# Side-chain substitutions in a nanobody directed at a YD repeat-containing protein

The site considered here, on a YD repeat-containing protein from Pseudomonadota, mixes aromatic and aliphatic side chains with polar loops and a few basic residues. A binder must cover the nonpolar surface while replacing the hydrogen bonds that any buried polar groups would otherwise make with water. All structures and outcomes below are computed, and none has been measured in the laboratory.

Target sequence: MQLTVSGYWILGMGIRFEVEYRALEAVLVNERVLVTFDWMAFDRNAPAQNFFCYDSSGNLLWRAPGIGMGAVDAYTGVTNETPLWVGNFSGFDCRIDETSGRVLETRFTK

Starting nanobody (VHH) sequence: QVQLQESGGGLVQAGGSLRLSCAASGSISSINIMGWYRQAPGKQRELVAAINSRGLIGYANSVKGRFTISRDNAANTVYLQMNSLKPEDTAVYYCNVFIPEEGLTITEYWGQGTQVTVSS

Modelled complex:
């Protein structure tokens, strides 16, 4: 379920909270708010680690790790909700454990 | 085993344009990601622009709207069109590629760099 992103605000479905970085996408899945931030807001010399999970009140639950691709390692958004798959600029799709944020597997897609 | 050769750098007045090119040669099966980085004196090297095999593009905010990255897959070449140049764009520009290898590893290669100098 896509939520509304307005600059630094996540809105919709009774959810309203402010985040630290410019958000590009927010998806509600099983009361978890999955946010993809603008990867250029982060260190451009290292993996962006720009995919975060919040509860419905805006408390951070986890931040997904990088996948070892340096400065081009940036999440691009949710590609499937259940199971959770997230695109990466590096050409990998990443299956992420929605409870812990761990990367369970990567699939080179191109 | 793979070599990258940048060209197109030089001296230009503020407001001017340059077009950088980087050709990859050697044993190349495919190129996953092509990108441009820059390093100004006394600063860390930073990503300027990158383009992946699907055509997705990332730009540093400082160059968005002024620089355009493109790639020619048949020529294994990446380009950076740099318009509206500013003195703060002065740096050595490096091209960078990621090439998939056997065993699902991806190897990173760097060019030697080309100097871009923007005078005020």
């Amino acid at each position: 379920m896509q939520l509304t992103v307005s600059g630094y605000w996540i809105l919709g479905m009774g959810i309203r909270f402010e985040v630290e970085y410019r958000a590009l996408e927010a998806v509600l899945v099983n009361e978890r708010v999955l946010v993809t931030f603008d990867w250029m807001a982060f260190d451009r010399n290292a993996p962006a680690q720009n995919f975060f999970c919040y509860d419905s009140s805006g408390n951070l639950l986890w931040r997904a790790p990088g996948i070892g691709m340096g400065a081009v390692d940036a999440y691009t958004g949710v590609t499937n909700e259940t199971p959770l798959w997230v695109g990466n600029f590096s050409g990998f799709d990443c299956r992420i454990d929605e409870t812990s944020g761990r990367v369970l597997e990567t699939r080179f897609t191109k | 085993q793979v070599q990258l050769q940048e060209s197109g750098g030089g001296l230009v007045q503020a407001g001017g344009s340059l077009r950088l090119s980087c050709a990859a040669s050697g044993s190349i099966s495919s190129i996953n990601i092509m990108g441009w980085y820059r390093q100004a004196p006394g600063k860390q090297r930073e990503l300027v622009a990158a383009i992946n095999s699907r055509g997705l593009i990332g730009y540093a905010n400082s160059v968005k709207g002024r620089f355009t990255i493109s790639r020619d897959n048949a020529a294994n070449t990446v380009y950076l069109q740099m318009n509206s140049l500013k003195p703060e764009d002065t740096a050595v520009y490096y091209c960078n590629v990621f090439i998939p290898e056997e065993g699902l590893t991806i190897t990173e290669y760097w060019g030697q760099g080309t100097q871009v100098t923007v005078s005020s």

Numbering runs sequentially along each chain and follows no antibody scheme. Residues belong to the nanobody unless assigned to the target. Each round modifies the reference, meaning the best design so far, which changes only where stated.

Round 1. R54D reverses the charge of a CDR2 arginine that hydrogen-bonds to target T109. Predicted binding by the variant falls far below that of the reference. No reliable pose emerges, so the loss of that bond is only a possible explanation.

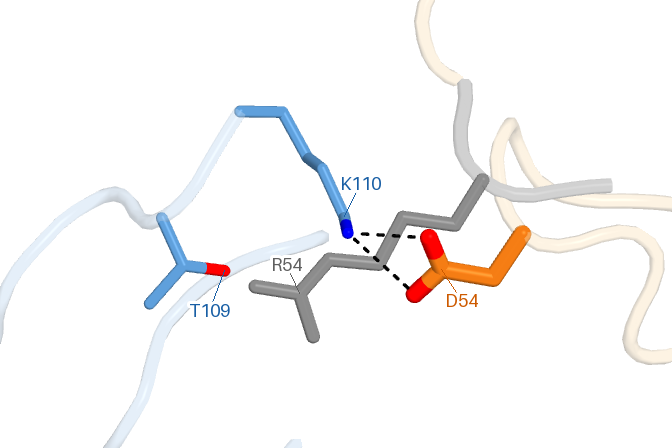
R54D near target T109 and K110, with the old side chain in gray, the new one in orange and target residues in blue. Dashes in these pictures mark polar contacts in a single prediction; some don't hold up in repeat predictions, and the text doesn't count them.

Round 2. L56W and Y59F alter CDR2, where L56 rests against target F89 and Y59 grazes target M40. The prediction is that the pair weakens binding. W56 reaches target T76 as well as F89, while F59 remains peripheral. The added contact does not explain the decline, which cannot be assigned to either substitution.

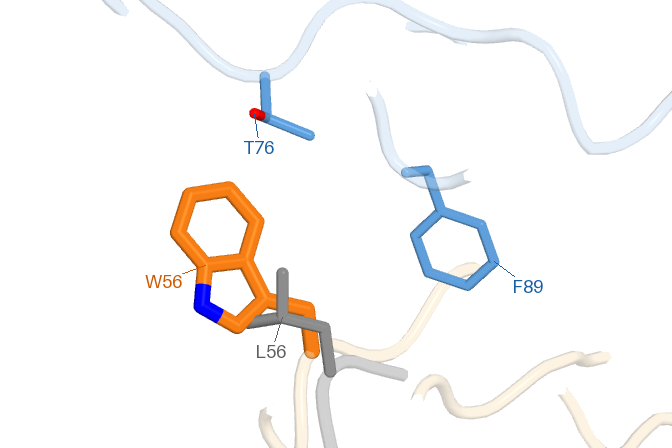
L56W beside target T76 and F89.

Round 3. I33L in CDR1 and I106L in CDR3 exchange isoleucines for their isomer. I33 lies against target V72 and S90, and I106 against target F92 and F108. Together the changes leave the nanobody a weaker predicted binder. Both leucines keep these partners, and L33 adds target F89, so any penalty may lie in finer details of shape.

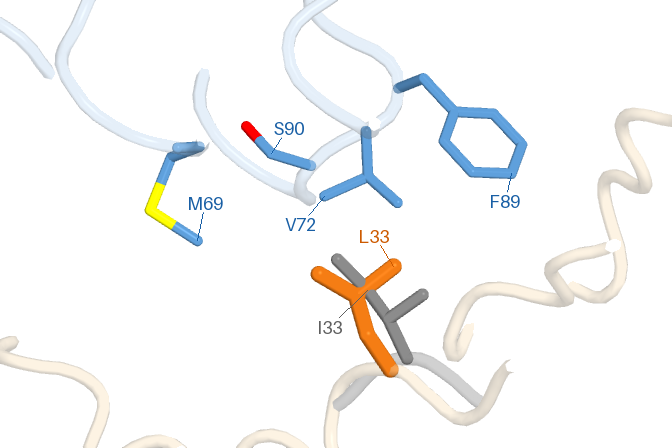
I33L among target M69, V72, F89 and S90.

Round 4. N52I and Y59S change two CDR2 residues. N52 lies against target F89 and hydrogen-bonds to its backbone, whereas Y59 only brushes target M40. This form is expected to grip the target far less tightly, and it cannot be placed with confidence. The isoleucine side chain cannot hydrogen-bond, which is a plausible cause, although Y59S may contribute.

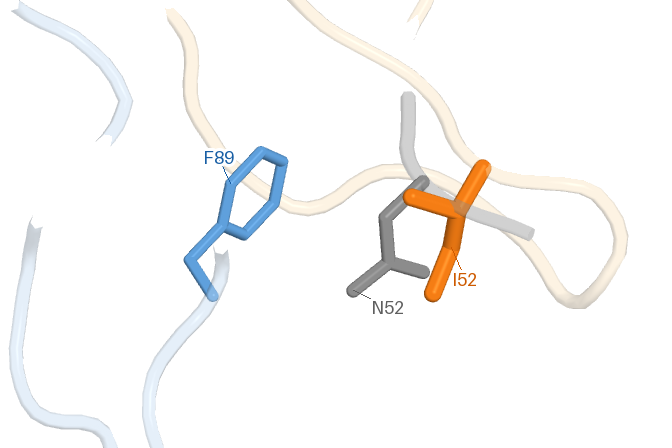
N52I near target F89, with the variant superimposed on the earlier design's pose.

Round 5. E101P and I106Y both fall in CDR3, where E101 has no stable partner and I106 contacts target F92 and F108. The target is predicted to associate more readily with this variant, which becomes the reference. P101 meets target F108, and Y106 keeps the isoleucine's partners while adding target M69 and a hydrogen bond to the backbone of target S90. Elsewhere, L56 reaches target T76 and K64 forms a salt bridge with target D38. Proline may stiffen the loop, and tyrosine seems suited to a nonpolar patch with a polar edge, but their contributions are not separated.

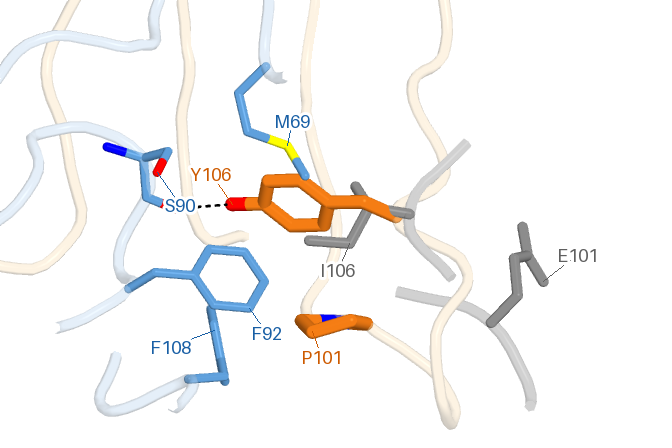
I106Y and E101P with target M69, S90, F92 and F108.

Round 6. G58M adds a side chain at a CDR2 position that is only marginally in contact with target W39, M40 and F89. With it present, the computed hold on the target tightens, and the substitution is carried forward. M58 packs against target W39, V72 and F89, suggesting that its flexible, nonpolar chain fills space that glycine leaves empty. Framework L47 gains a backbone hydrogen bond to target N45 but loses target W39, and the K64 salt bridge disappears.

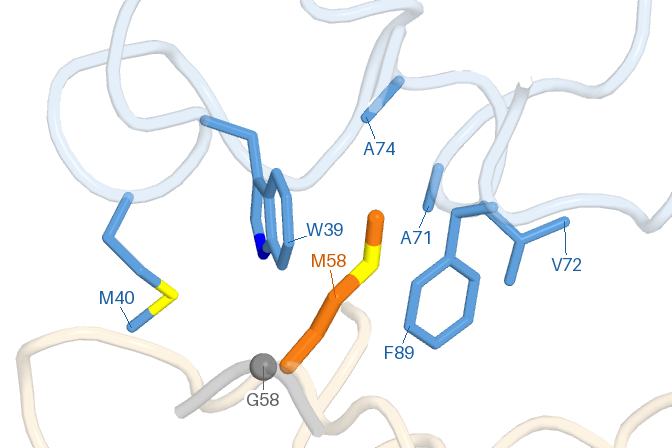
G58M among target W39, M40, A71, V72, A74 and F89.

Round 7. N32D and N52G replace two asparagines. N32, in CDR1, touches target F108 and hydrogen-bonds to the backbone of target S90, while N52 bonds to that of target F89. Modelled binding trails the reference by a wide margin, with no dependable pose. Neither new side chain can donate a hydrogen bond, so both attachments to this target loop may be lost.

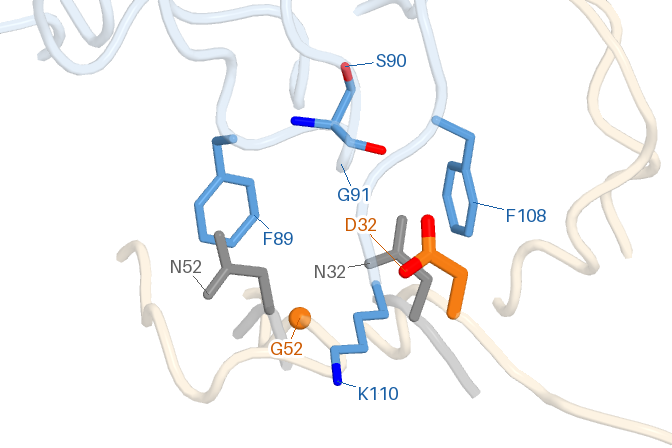
N32D and N52G near target F89, S90, G91, F108 and K110.

Round 8. I33K and L56S remove aliphatic side chains that cover target V72 and S90, and target T76 and F89, respectively. The calculation suggests that the pair greatly weakens binding, and it settles on no clear pose. Burying a lysine charge and shortening the leucine could each be costly on this largely nonpolar surface.

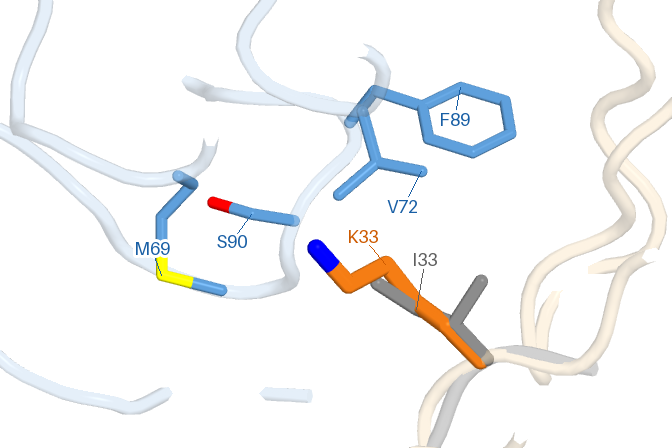
I33K near target M69, V72, F89 and S90, with the variant overlaid on the earlier design's pose.

Round 9. L56S is combined with M58Y, altering the leucine on target T76 and F89 and the methionine among target W39, V72 and F89. The result is a much weaker predicted binder whose placement is uncertain. A rigid ring may fit poorly where methionine can bend, although the loss of leucine could suffice.

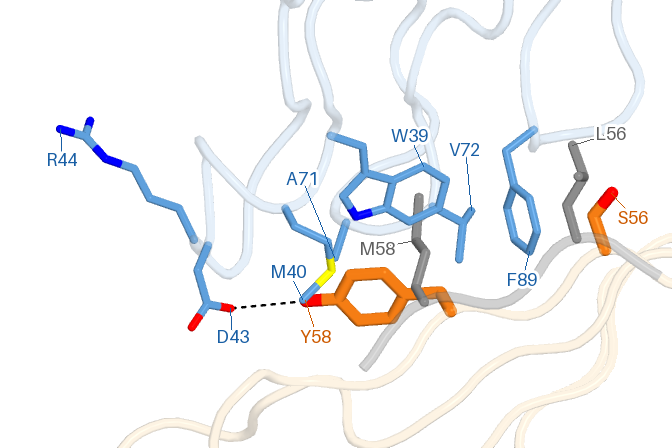
M58Y and L56S with target W39, M40, D43, R44, A71, V72 and F89.

Round 10. N52W and S53E replace the asparagine bonded to the backbone of target F89 and a neighbouring serine that skims target K110. The predicted grip is far looser, and no credible pose is found. Glutamate could in principle pair with the lysine, but tryptophan is probably a poor match for the asparagine's position.

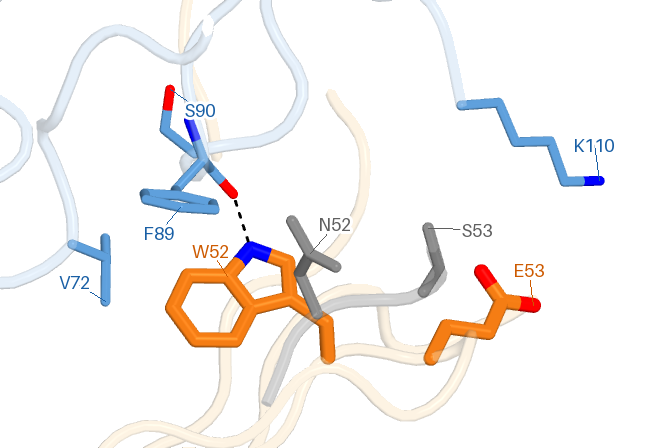
N52W and S53E near target V72, F89, S90 and K110.

Round 11. N52S and M58Y change two residues that meet target F89, with M58 also touching target W39 and V72. The variant is expected to associate much less readily than the reference. Its pose is unresolved, but serine may be too short to reach the target backbone, or tyrosine too bulky for the methionine's space.

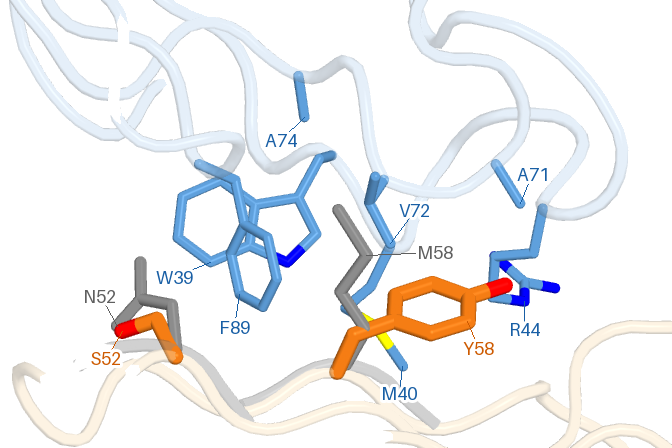
M58Y and N52S, laid onto the earlier design's pose, with target W39, M40, R44, A71, V72, A74 and F89.

Round 12. N32G and M58L replace the asparagine on target S90 and F108 and the methionine on target W39, V72 and F89. With both present, the modelled hold loosens greatly. L58 retains the methionine's partners, whereas G32 makes no lasting contact. This points to the missing asparagine, without excluding a poorer fit by leucine.

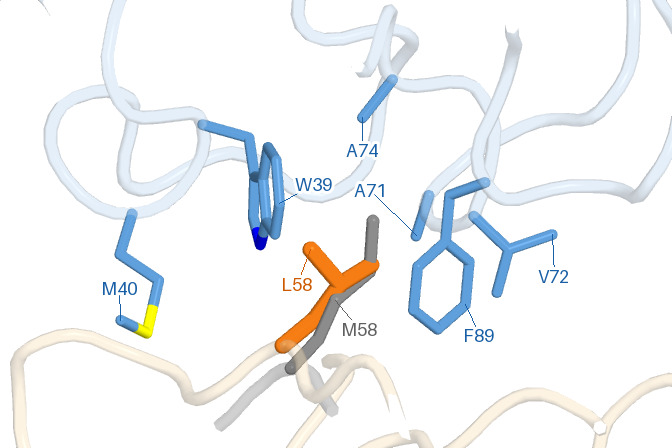
M58L among target W39, M40, A71, V72, A74 and F89.

Round 13. N32R alters the same asparagine, and F98L shrinks a CDR3 residue lying on target M69 and V72. Computed binding falls below that of the reference. R32 still contacts target F108 but lacks the bond to target S90, and L98 only grazes target V72. Either loss could outweigh the contact that I33 gains with target F89.

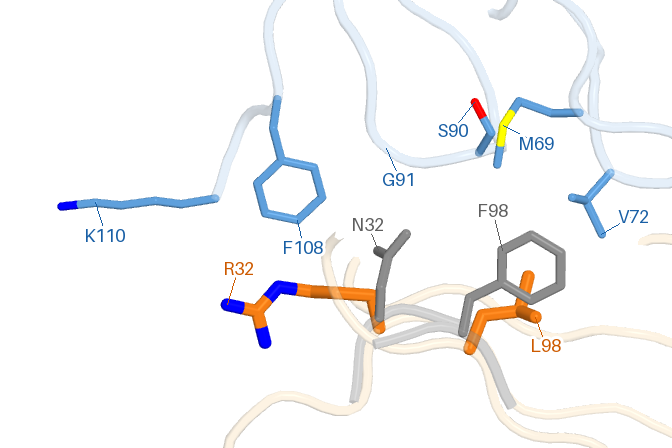
N32R and F98L with target M69, V72, S90, G91, F108 and K110.

Round 14. I33K is paired with I51V in CDR2. I33 covers target V72 and S90, while I51 scarcely reaches target F89. The pair is predicted to weaken binding severely and yields no trustworthy pose. As in round 8, a charge beside target V72 is a likely liability, although I33K is not isolated in either case.

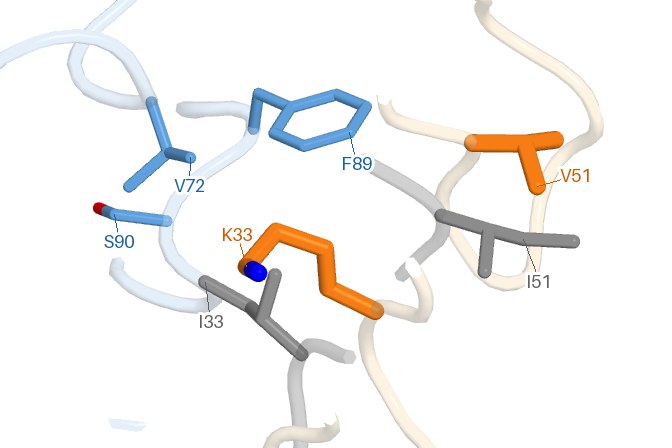
I33K and I51V near target V72, F89 and S90.

Round 15. I57T introduces a hydroxyl at a CDR2 position in slight contact with target W39 and F89. It leaves the nanobody about as good a predicted binder, and the reference stands. T57 is equally peripheral, which suggests that this side chain contributes little directly.

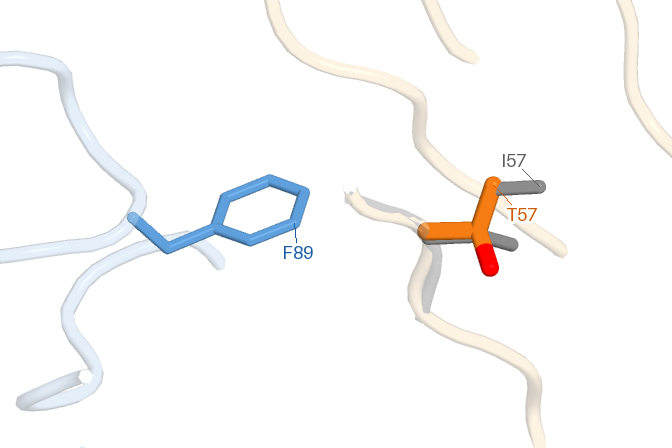
I57T beside target F89.

Round 16. R54D is combined with I57V. In the current reference, R54 merely brushes target T76, and I57 lightly touches target W39 and F89. This form is predicted to grip the target more tightly and becomes the reference. D54 forms a salt bridge with target K110, and the backbone of V57 hydrogen-bonds to target W39. The contrast with round 1 may arise because the arginine no longer has a bond to lose, or because I57V and the earlier substitutions help to position the aspartate.

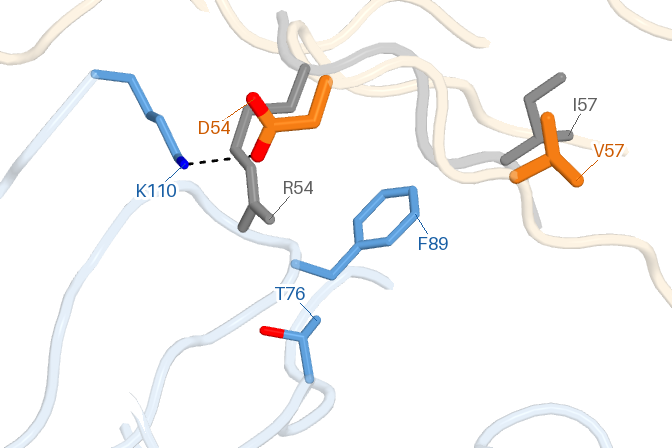
I57V and R54D with target T76, F89 and K110.

Round 17. N52L alone replaces the asparagine bonded to the backbone of target F89. Association is predicted to be far less favorable, and no convincing pose remains. Leucine is close to asparagine in size and branching, so the amide chemistry appears to be what matters.

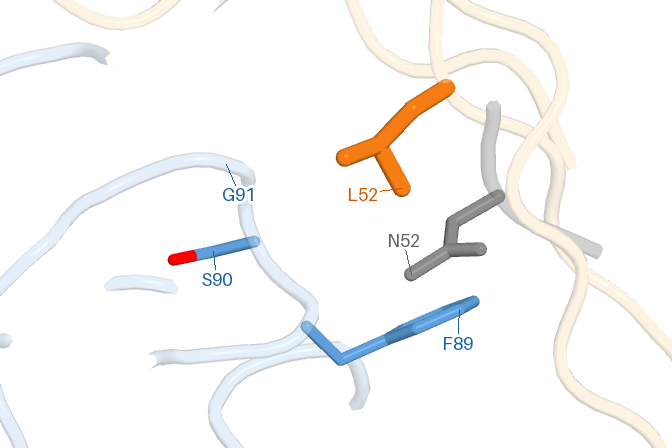
N52L near target F89, S90 and G91.

Round 18. N52S alone puts a shorter polar side chain in place of that asparagine on target F89. With it present, the expected hold slackens sharply. S52 has no steady partner and the pose shifts: N32 loses target S90 and F108, and L47 loses its bond to target N45. New contacts, from I31 to target F108 and K110 and from Y37 to target A71, evidently do not compensate. N52 therefore seems to help position the wider interface, which requires reach as well as polarity.

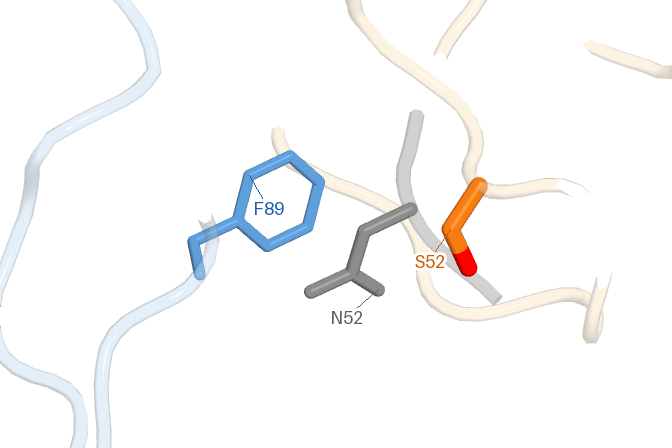
N52S beside target F89.

Round 19. M58W and P100M enlarge the methionine now lying among target W39, R44, V72 and F89, and the CDR3 proline on target F108. Predicted binding lags far behind the reference, and the pose is indeterminate. Tryptophan may crowd the site, or removing proline may relax the loop.

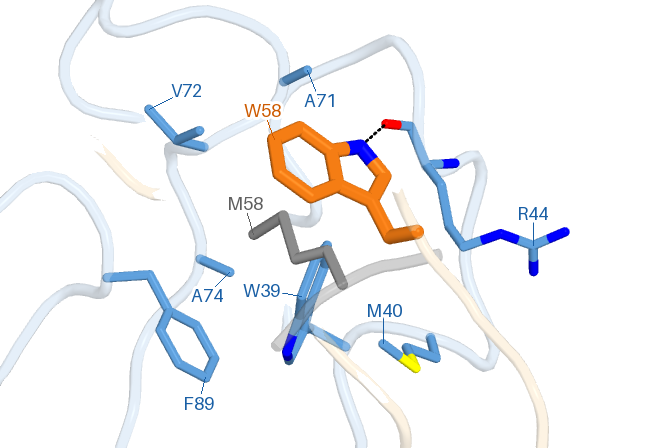
M58W among target W39, M40, R44, A71, V72, A74 and F89.

The best design overall is that of round 16, which carries R54D, I57V, G58M, E101P and I106Y. Its interface is modelled with confidence, and its predicted binding far exceeds that of the starting nanobody.

Final sequence: QVQLQESGGGLVQAGGSLRLSCAASGSISSINIMGWYRQAPGKQRELVAAINSDGLVMYANSVKGRFTISRDNAANTVYLQMNSLKPEDTAVYYCNVFIPPEGLTYTEYWGQGTQVTVSS

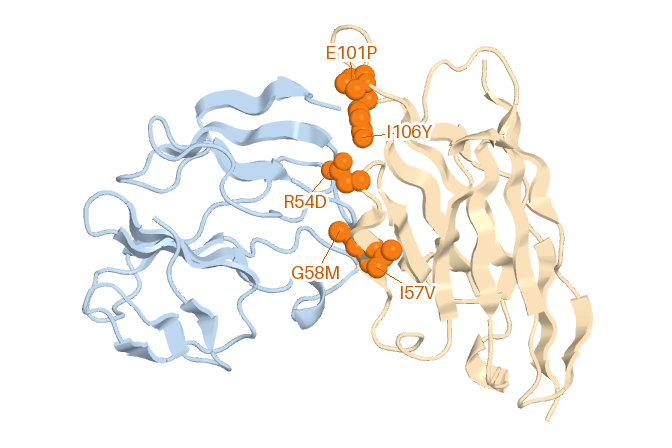
The final complex, with the target in pale blue, the nanobody in pale orange and the side chains that differ from the start as orange spheres.

The predictions favor a binder that secures the backbone of target F89 and S90 with hydrogen bonds and covers the surrounding nonpolar surface. Asparagine at 52 has the strongest support, while asparagine at 32 is supported by paired substitutions only. Around target W39, V72 and F89, the preferred side chains are flexible methionine at 58 and aliphatic I33 and L56. Across target M69, F92 and F108, the favored CDR3 combination is F98, P100, P101 and Y106, whose tyrosine also bonds to the backbone of target S90. Aspartate at 54 can pair with target K110, but is favored only in the later design, alongside V57.

The predictions most clearly disfavor replacing N52. With less certainty, since each came with a second substitution, they also argue against replacing N32 and against lysine at 33, serine at 56 and large aromatic rings at 58.